The target is a 3D domain-containing protein from Verrucomicrobiota.

Target sequence: MNARKHLPTALSFLCAMGLACASASGEARTRFDGIRTTAYTYGADQNGSGNETRNALGKPLKTGKLQSAAADWSQWPVGTHFRVVETGQEYIVDDTGSALVGTNTIDLFKSSTQAMNRWGVRHVTIEIIEWGSPEKSLDILRDRTRVKHNREMVQKLEKVLAT

Starting binder sequence: MKLSEEELDRLVERSYRQSKGQLSREELREAILYADEQGLTRSQIAIAFHMAFKFNNPQGVREIREAYRRRHA

Predicted complex (target, then binder):
């Protein structure tokens, strides 16, 4: 009986190679070690939107079980759902800012200044639960290219996605 | 397969260059086909491989290599 030695097992492991195929069957998910993270809270300067309580999609910043995160969308596309392994907290990339574009830093939303300051700067392991959408990221950003860092993200996304 | 052959070939070549010799084109082709089968879009595959090689994900490299070896043993 050798059928089990094979394709099903191999399929389970391919998800870990940055493909981020998060199966409902509990297969290993892609992890990235040593990701620099910072924290932000309510404030116009921190999310680049000019709206203190809203993310870059114009929606309320998320608190609770799934929290907002800001990133360079050419690296972590909008909708990327990840977990910080060290804390178990889940985040969704739904924000961005000029200070993040061109860096590998992910900025984690915290609902208070105290929580933000307590987080500080940490290098963490993140686990990708589901990759976000480069297409949705481009669709949103292409309407905003008068702002330089949005234009930069479009250019980078187009380069990564070029065939 | 939802990827066209042209899209698959281009993804393989891009990922091969990004891998800097860590994986063969054949190993990458099977990994990309697996991702397509699992429902990732072309763009999600492109980003996932870009980020994996950018951050030098050695566990994922070993897993792709081992999966290929088992299939072709």
């Amino acid at each position: 009986m050798n059928a089990r030695k094979h394709l099903p097992t191999a399929l389970s492991f391919l998800c870990a190679m940055g493909l981020a195929c998060a199966s409902a069957s509990g297969e290993a998910r892609t992890r990235f070690d040593g990701i620099r993270t910072t924290a932000y809270t309510y404030g116009a300067d921190q999310n680049g939107s000019g709206n203190e309580t809203r993310n870059a999609l114009g929606k309320p910043l998320k608190t609770g079980k799934l929290q907002s995160a800001a990133a360079d969308w050419s690296q972590w596309p909008v909708g990327t759902h990840f977990r910080v392994v060290e804390t178990g907290q889940e985040y969704i990339v739904d924000d961005t800012g000029s200070a993040l574009v061109g860096t590998n830093t992910i900025d984690l939303f915290k609902s208070s200044t105290q929580a933000m300051n307590r987080w500080g700067v940490r290098h963490v392991t993140i686990e990708i639960i589901e990759w976000g959408s480069p297409e949705k990221s481009l669709d949103i950003l292409r309407d905003r290219t008068r702002v330089k860092h949005n234009r930069e993200m479009v250019q980078k996304l187009e380069k990564v996605l070029a065939t | 397969m939802k990827l066209s052959e042209e899209e698959l070939d281009r993804l393989v070549e891009r990922s091969y260059r990004q891998s800097k010799g860590q994986l063969s084109r054949e190993e990458l082709r099977e990994a990309i086909l697996y991702a397509d089968e699992q429902g990732l879009t072309r763009s999600q595959i492109a980003i996932a491989f870009h980020m994996a090689f950018k951050f030098n994900n050695p566990q994922g490299v070993r897993e792709i290599r081992e999966a290929y070896r088992r299939r072709h043993a």

All structures and binding outcomes described here are computer predictions, not measurements.

## Step 1: G60T

With G60T, predicted binding is essentially unchanged. Neither glycine nor threonine at this position in the binder's fourth helix makes a lasting contact with the target. The binder shifts, bringing its Tyr34 against target Met17 while its His50 leaves target Val160. The starting design remains the parent, the best design so far and the basis for the next step.

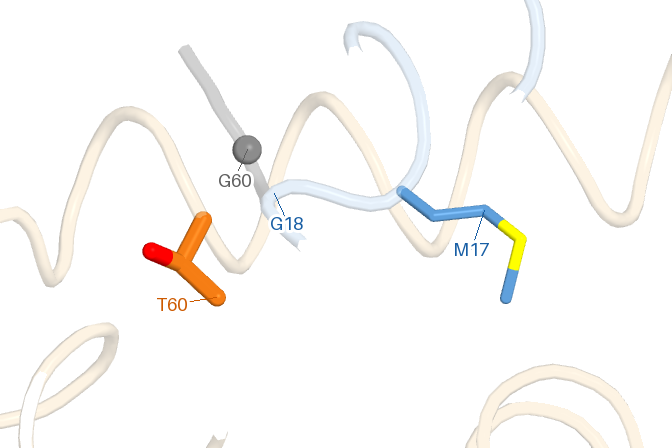
G60T near target Met17 and Gly18, with the old binder overlaid on the new pose, the old side chain in gray, the new one in orange and target residues in blue. Each close-up shows one of several predicted models, with close polar atoms joined by dashes; the text follows the consensus of the predictions, so the two can differ.

## Step 2: R14W/Q44I/A48L/K54Y

This combination ranks far lower, and no reliable bound structure emerges. In the parent, binder Arg14 hydrogen-bonds to the target backbone at Lys159, Val160 and Ala162, and binder Lys54 to target Gln75 and Asn104. Binder Gln44 and Ala48 lie against target Trp131, with Gln44 also bonding to the backbone there. Lost polar contacts or crowding could be responsible, but no single mutation can be blamed.

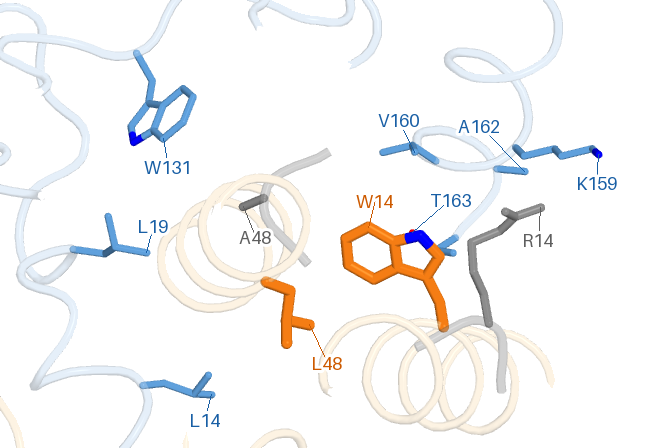
R14W and A48L, with target residues including Trp131, Lys159, Val160 and Ala162.

## Step 3: S43G/M51Q/G60T/I64F

The modelled interaction gets stronger with these mutations. In the binder's third helix, Gln51 keeps methionine's contacts with target Phe32, Gln75 and Trp131, gives up Trp76, and adds a hydrogen bond to the Gln75 backbone. Gly43 largely gives up serine's contacts with target Pro134, Glu135 and Leu161.

The binder shifts and its fourth helix now engages: Thr60 meets target Thr30 and bonds to the Arg31 backbone, while Phe64 rests on target Ala28. Since G60T did nothing alone, the gain presumably needs at least one of the other mutations. This design becomes the parent.

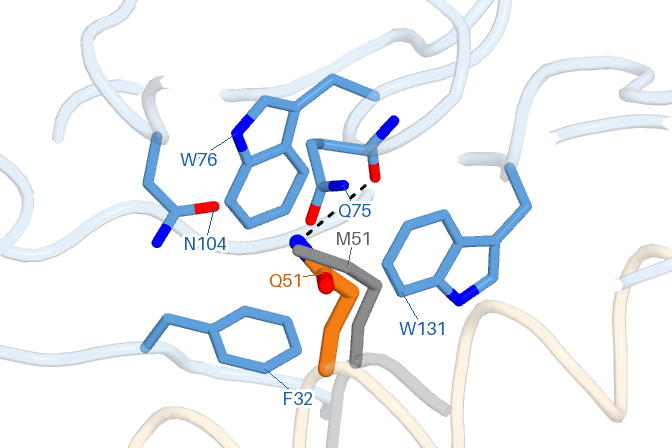
M51Q among target Phe32, Gln75, Trp76, Asn104 and Trp131.

## Step 4: R14E

R14E ranks about level with the parent, which is retained. In the binder's first helix, Arg14 donates hydrogen bonds to target Thr163 and the Val160 backbone, whereas glutamate merely touches Thr163. That even a charge reversal is tolerated suggests these bonds add little here, although a new bond from binder Arg70 to the target Gly26 backbone may compensate.

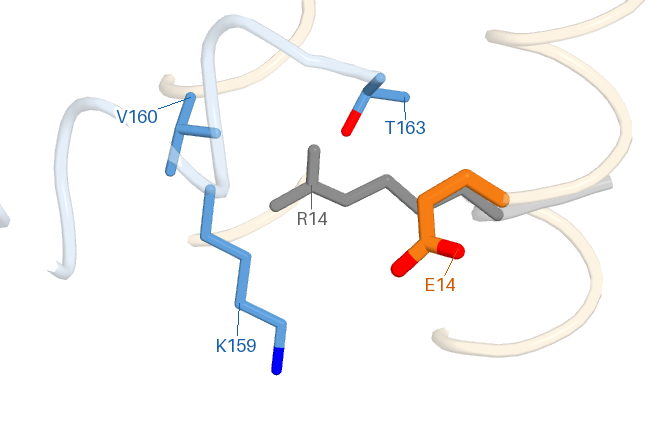
R14E beside target Lys159, Val160 and Thr163.

## Step 5: F55K/F64T

Predicted binding is much weaker for F55K/F64T. Binder Phe55 sits in a mostly hydrophobic patch formed by target Phe32, Ile35, Trp76 and Asn104, and lysine finds no stable contact in its place. Binder position 64 moves from target Ala28 to Ala16 as the pose changes. A charge may suit that patch poorly, but both rings are removed at once, so their roles cannot be separated.

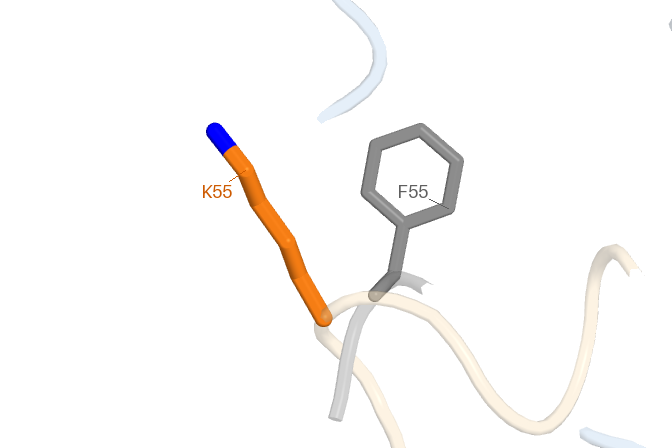
F55K, with the old binder overlaid on the new pose and no target residue near enough to show.

## Step 6: R14M/I47F

This pair is expected to give a much weaker binder. Binder Ile47 nestles among target Pro77, Trp131, Pro134 and Val160. Phenylalanine reaches target Ser74 and Leu157 but loses Trp131, and the displaced binder loses the bond from its Gln44 to the target Gly132 backbone. Binder Met14 keeps only the Thr163 contact, as the tolerated glutamate did, so an oversized ring at 47 is the likelier cause.

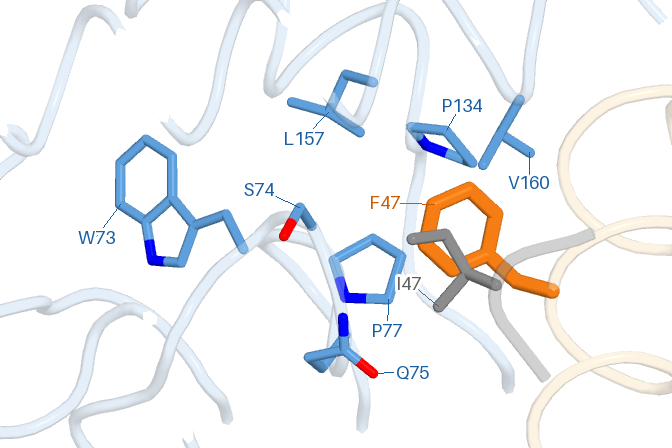
I47F with target residues including Ser74, Pro77, Pro134, Leu157 and Val160.

## Step 7: P58Y

P58Y ranks higher and is carried forward. Neither residue, near the start of the binder's fourth helix, contacts the target consistently, and a hydrogen bond from binder Thr41 to target Glu135 disappears. The contacts do not explain the gain; replacing a rigid proline may alter how the helix sits.

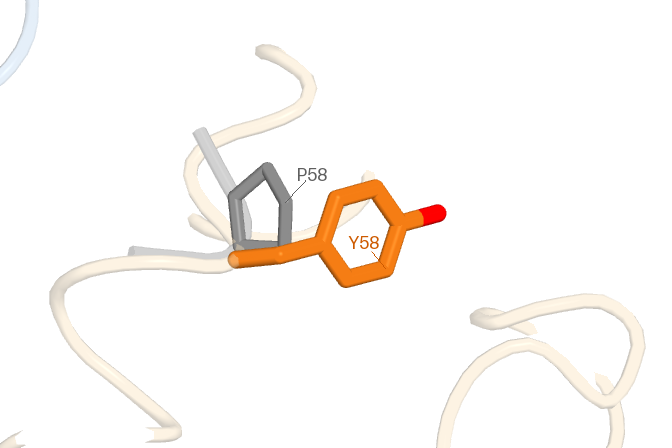
P58Y, with no target residue within drawing range.

## Step 8: Q38I/I47Q

The modelled interaction gets weaker with Q38I/I47Q. Binder Gln47 hydrogen-bonds to the target backbone at Ser74 and Gln75, but loses isoleucine's contact with Pro134. In the binder's second helix, Q38I removes only a glancing contact with target Glu27. The new bonds probably fail to repay the cost of burying an amide in a nonpolar pocket, though Q38I may contribute.

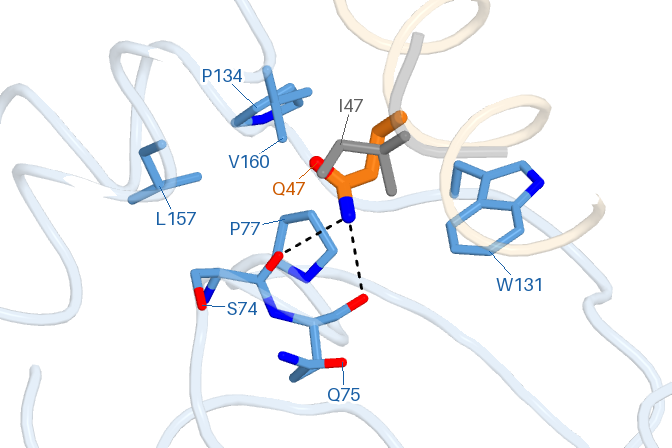
I47Q surrounded by target Ser74, Gln75, Pro77, Trp131, Pro134 and Val160.

## Step 9: Q44Y

Q44Y ranks far below the parent, and the binder can no longer be placed with confidence. Binder Gln44 lies along target Trp131 while its amide bonds to the backbone of Trp131 and Gly132. Tyrosine is bulkier and stiffer, and probably cannot reproduce that close polar fit.

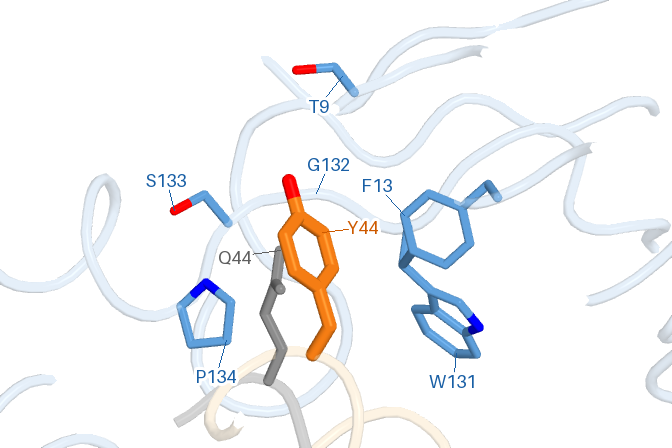
Q44Y near target Trp131, Gly132, Ser133 and Pro134.

## Step 10: G43A/A52W

Here predicted binding becomes much weaker. The parent's Gly43 approaches closely enough for its backbone to hydrogen-bond to target Glu135; alanine loses that bond and meets target Pro134 instead. Binder Trp52 presses on target Phe32, which alanine only grazed. The pose shifts, suggesting that added bulk at one or both sites pushes the third helix out of place.

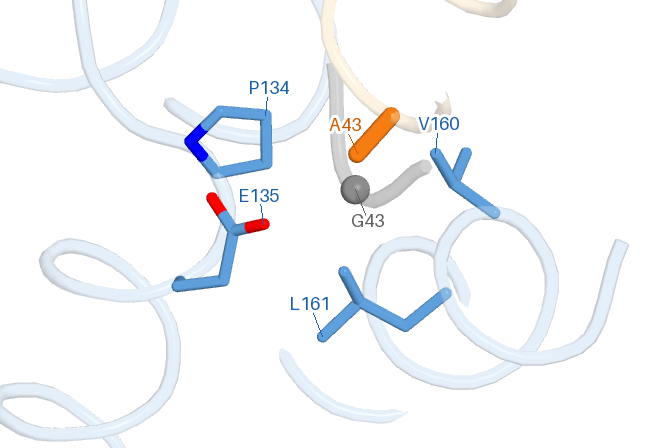
G43A next to target Pro134, Glu135, Val160 and Leu161.

## Step 11: N57I

N57I alone makes the modelled interaction much weaker. Asn57, in the loop between the binder's third and fourth helices, hydrogen-bonds to the backbone of target Arg31. Isoleucine touches target Thr30 and Phe32 but cannot make that bond, and binder Thr60 loses its hold on Thr30. This target strand appears to need a polar partner more than extra hydrophobic surface.

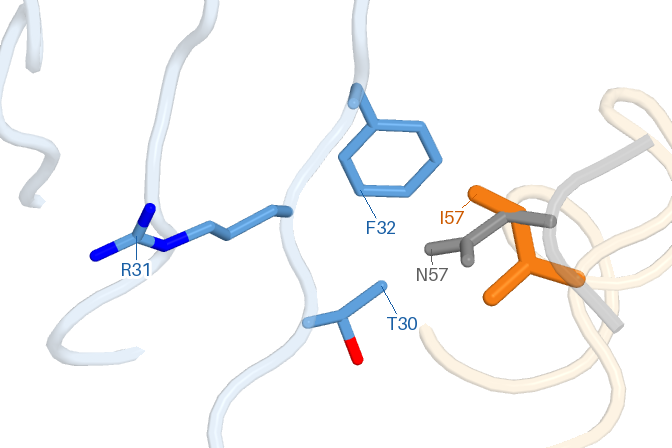
N57I alongside target Thr30, Arg31 and Phe32.

## Step 12: R14K/A52L/K54A/F55N

These mutations leave the ranking about the same, and the parent stays. Binder Lys14 keeps only a contact with target Thr163, and Ala54 loses lysine's bonds to target Gln75 and Asn104. Binder Asn55 retains just Phe32 of the target's hydrophobic patch. Offsetting gains are plausible, since binder Leu52 also meets Phe32 and binder Gln51 picks up a bond to Asn104. In this setting, neither Lys54 nor Phe55 is indispensable to the binder.

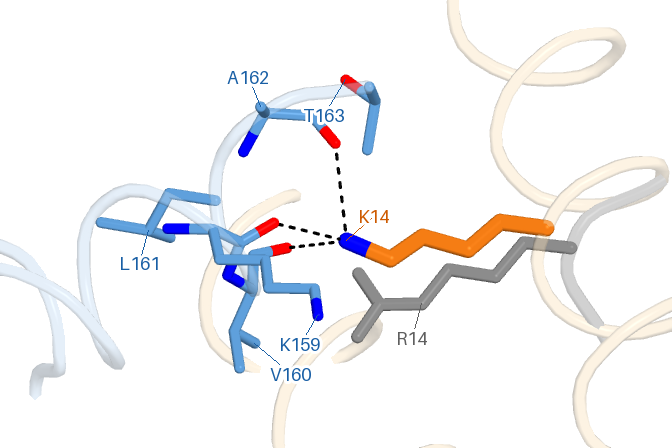
R14K near the target's C-terminal residues, Lys159 to Thr163.

## Step 13: G43S/A48F/Q51M/F55G

The resulting design ranks far lower and has no dependable bound structure. Binder positions 43 and 51 revert to their starting residues, A48F places a large ring where alanine fitted against target Trp131, and F55G removes the side chain covering target Phe32, Ile35 and Trp76. Crowding and lost hydrophobic contact are both plausible causes.

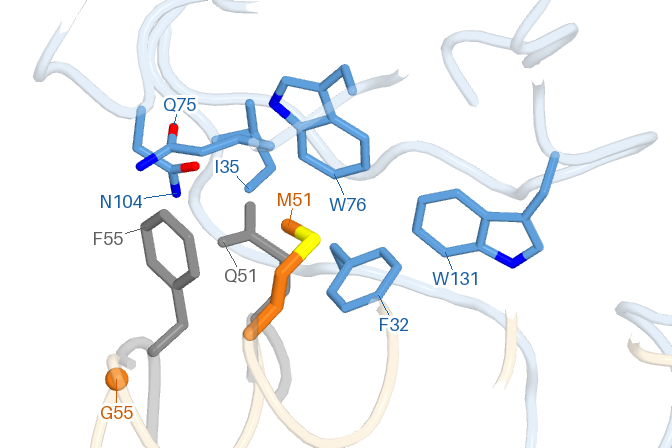
Q51M and F55G with target Phe32, Ile35, Gln75, Trp76, Asn104 and Trp131.

## Step 14: R14K/A52L/K54A/T60I

Predicted binding holds roughly steady with this set, so it is not adopted. Binder Lys14 now bonds to the target backbone at Lys159, Val160 and Ala162, and Leu52 reaches target Thr30 and Phe32. Binder Ala54 again makes no contact, while Ile60 stays on Thr30 but loses threonine's bond to the target Arg29 backbone. The gains and losses may cancel.

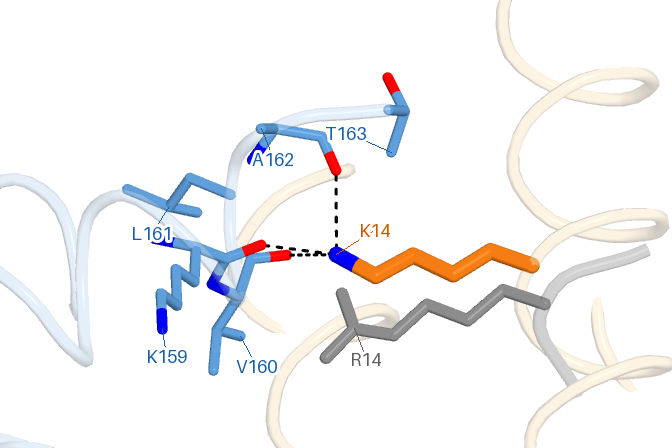
R14K with target Lys159, Val160, Leu161, Ala162 and Thr163.

## Step 15: R14A/Y34I

A much weaker binder is expected from R14A/Y34I. Binder Ala14 loses arginine's hydrogen bonds, and Ile34 loses tyrosine's light contact with target Glu27 and Ala28. As the pose changes, binder Thr60 and Phe64 leave target Thr30 and Ala28. Because glutamate also lacked those bonds at little cost, the ring at 34 may help position the fourth helix, though shortening residue 14 could matter too.

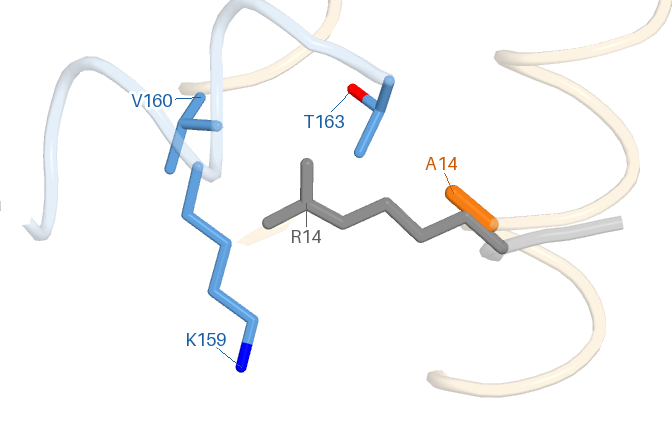
R14A opposite target Lys159, Val160 and Thr163.

## Step 16: G43S/F53L/F55H/T60G

This variant ranks far lower than the parent. Binder Ser43 still bonds to target Glu135, but His55 keeps only target Phe32, and Gly60 abandons target Arg29 and Thr30 as the binder shifts. Binder position 53 has no lasting target contact either way. Asparagine at 55 made a similarly reduced contact in step 12 without a net penalty, so that loss may not be the whole explanation.

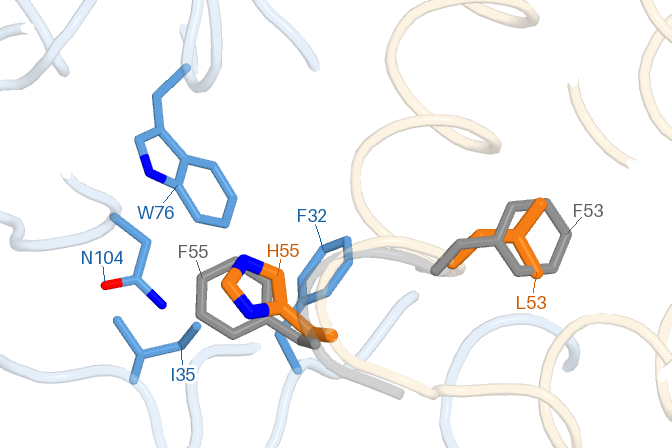
F55H and F53L with target Phe32, Ile35, Trp76 and Asn104, the old binder overlaid on the new pose.

## Step 17: L40V

With L40V, predicted binding is weaker. Leu40, in the loop before the binder's third helix, only brushes target Trp131, and the shorter valine loses even that. So small a change in contact hardly explains the result; valine's branching close to the backbone may also disturb the loop.

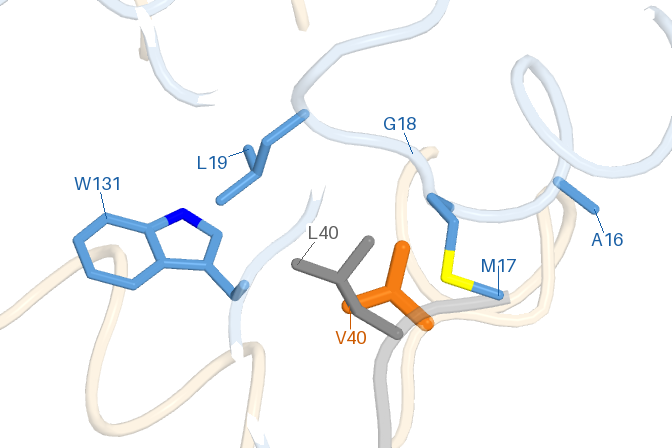
L40V with target Trp131 and the stretch from Ala16 to Leu19.

## Step 18: Q44V/F55W/N57D/A67V

Together these make the modelled interaction much weaker. Binder Val44 touches target Trp131 and Pro134 without glutamine's hydrogen bonds, and Trp55 loses target Phe32 and Trp76. Binder Asp57 gives up the bond to the target Arg31 backbone and brings a negative charge close to target Asp33. New contacts from binder Val67 to target Gly26, Glu27 and Ala28 do not compensate. The losses at 44 and 57 echo steps 9 and 11, though neither is isolated here.

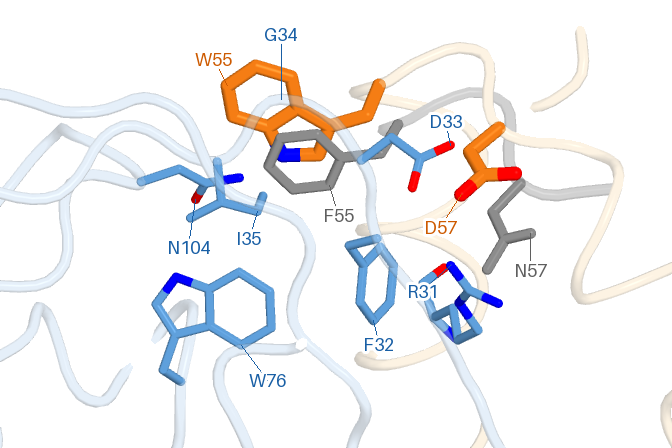
F55W and N57D with target residues including Arg31, Phe32, Asp33, Ile35 and Trp76.

## Step 19: R14K/L23V

R14K/L23V ranks higher and replaces the parent. Binder Lys14 trades arginine's contact with target Thr163 for hydrogen bonds to the backbone of Lys159, Val160 and Ala162. An ammonium group suits the exposed carbonyls at the end of this target helix. Binder Ile47 also gains contact with target Gln75, while loop position 23 stays off the interface. R14K appeared in two neutral combinations and L23V is never tested alone, so the credit remains shared.

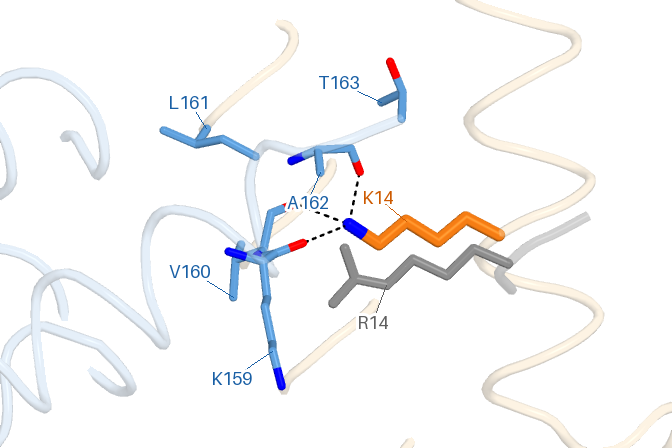
R14K at the target segment from Lys159 to Thr163.

## What the predictions favor

The best design comes from step 19 and carries R14K/L23V/S43G/M51Q/P58Y/G60T/I64F. It ranks far higher than the start, with a confidently predicted interface.

Final binder sequence: MKLSEEELDRLVEKSYRQSKGQVSREELREAILYADEQGLTRGQIAIAFHQAFKFNNYQTVREFREAYRRRHA

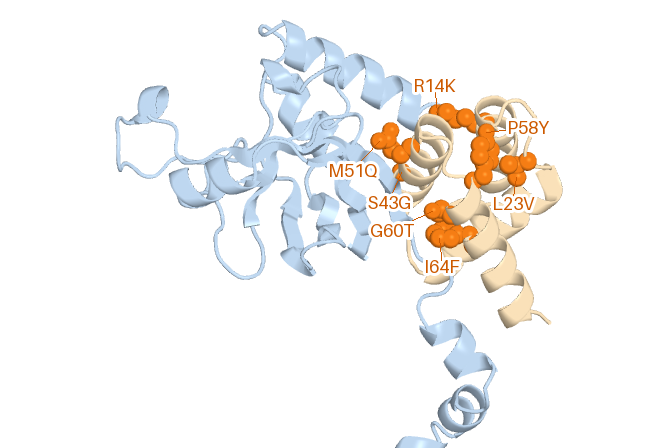
The final complex, with the target in pale blue, the binder in pale orange and side chains that differ from the start as orange spheres.

The predictions favor a binder whose third helix fits closely around target Trp131. On that helix, they prefer a compact hydrophobic Ile47 and a Gln44 that can bond to the target backbone. The best design also keeps binder positions 43 and 48 small, with Gln51 and Phe55 against target Phe32, although that support comes from combined mutations.

At the edges, binder Asn57 supplies an apparently important bond to the target Arg31 backbone, and Thr60 and Phe64 extend the interface over target Thr30 and Ala28. Lysine at binder position 14 suits the target's C-terminal carbonyls, but that position tolerates other long polar residues, and binder Lys54 appears replaceable. Binder Leu40 and Tyr58 are favored despite little or no direct contact.

The changes to avoid are aromatic bulk at binder position 44 and probably at 47, 48 and 52, along with a polar residue at 47. A hydrophobic residue at binder position 57 is disfavored, as is, less certainly, an acidic one facing target Asp33.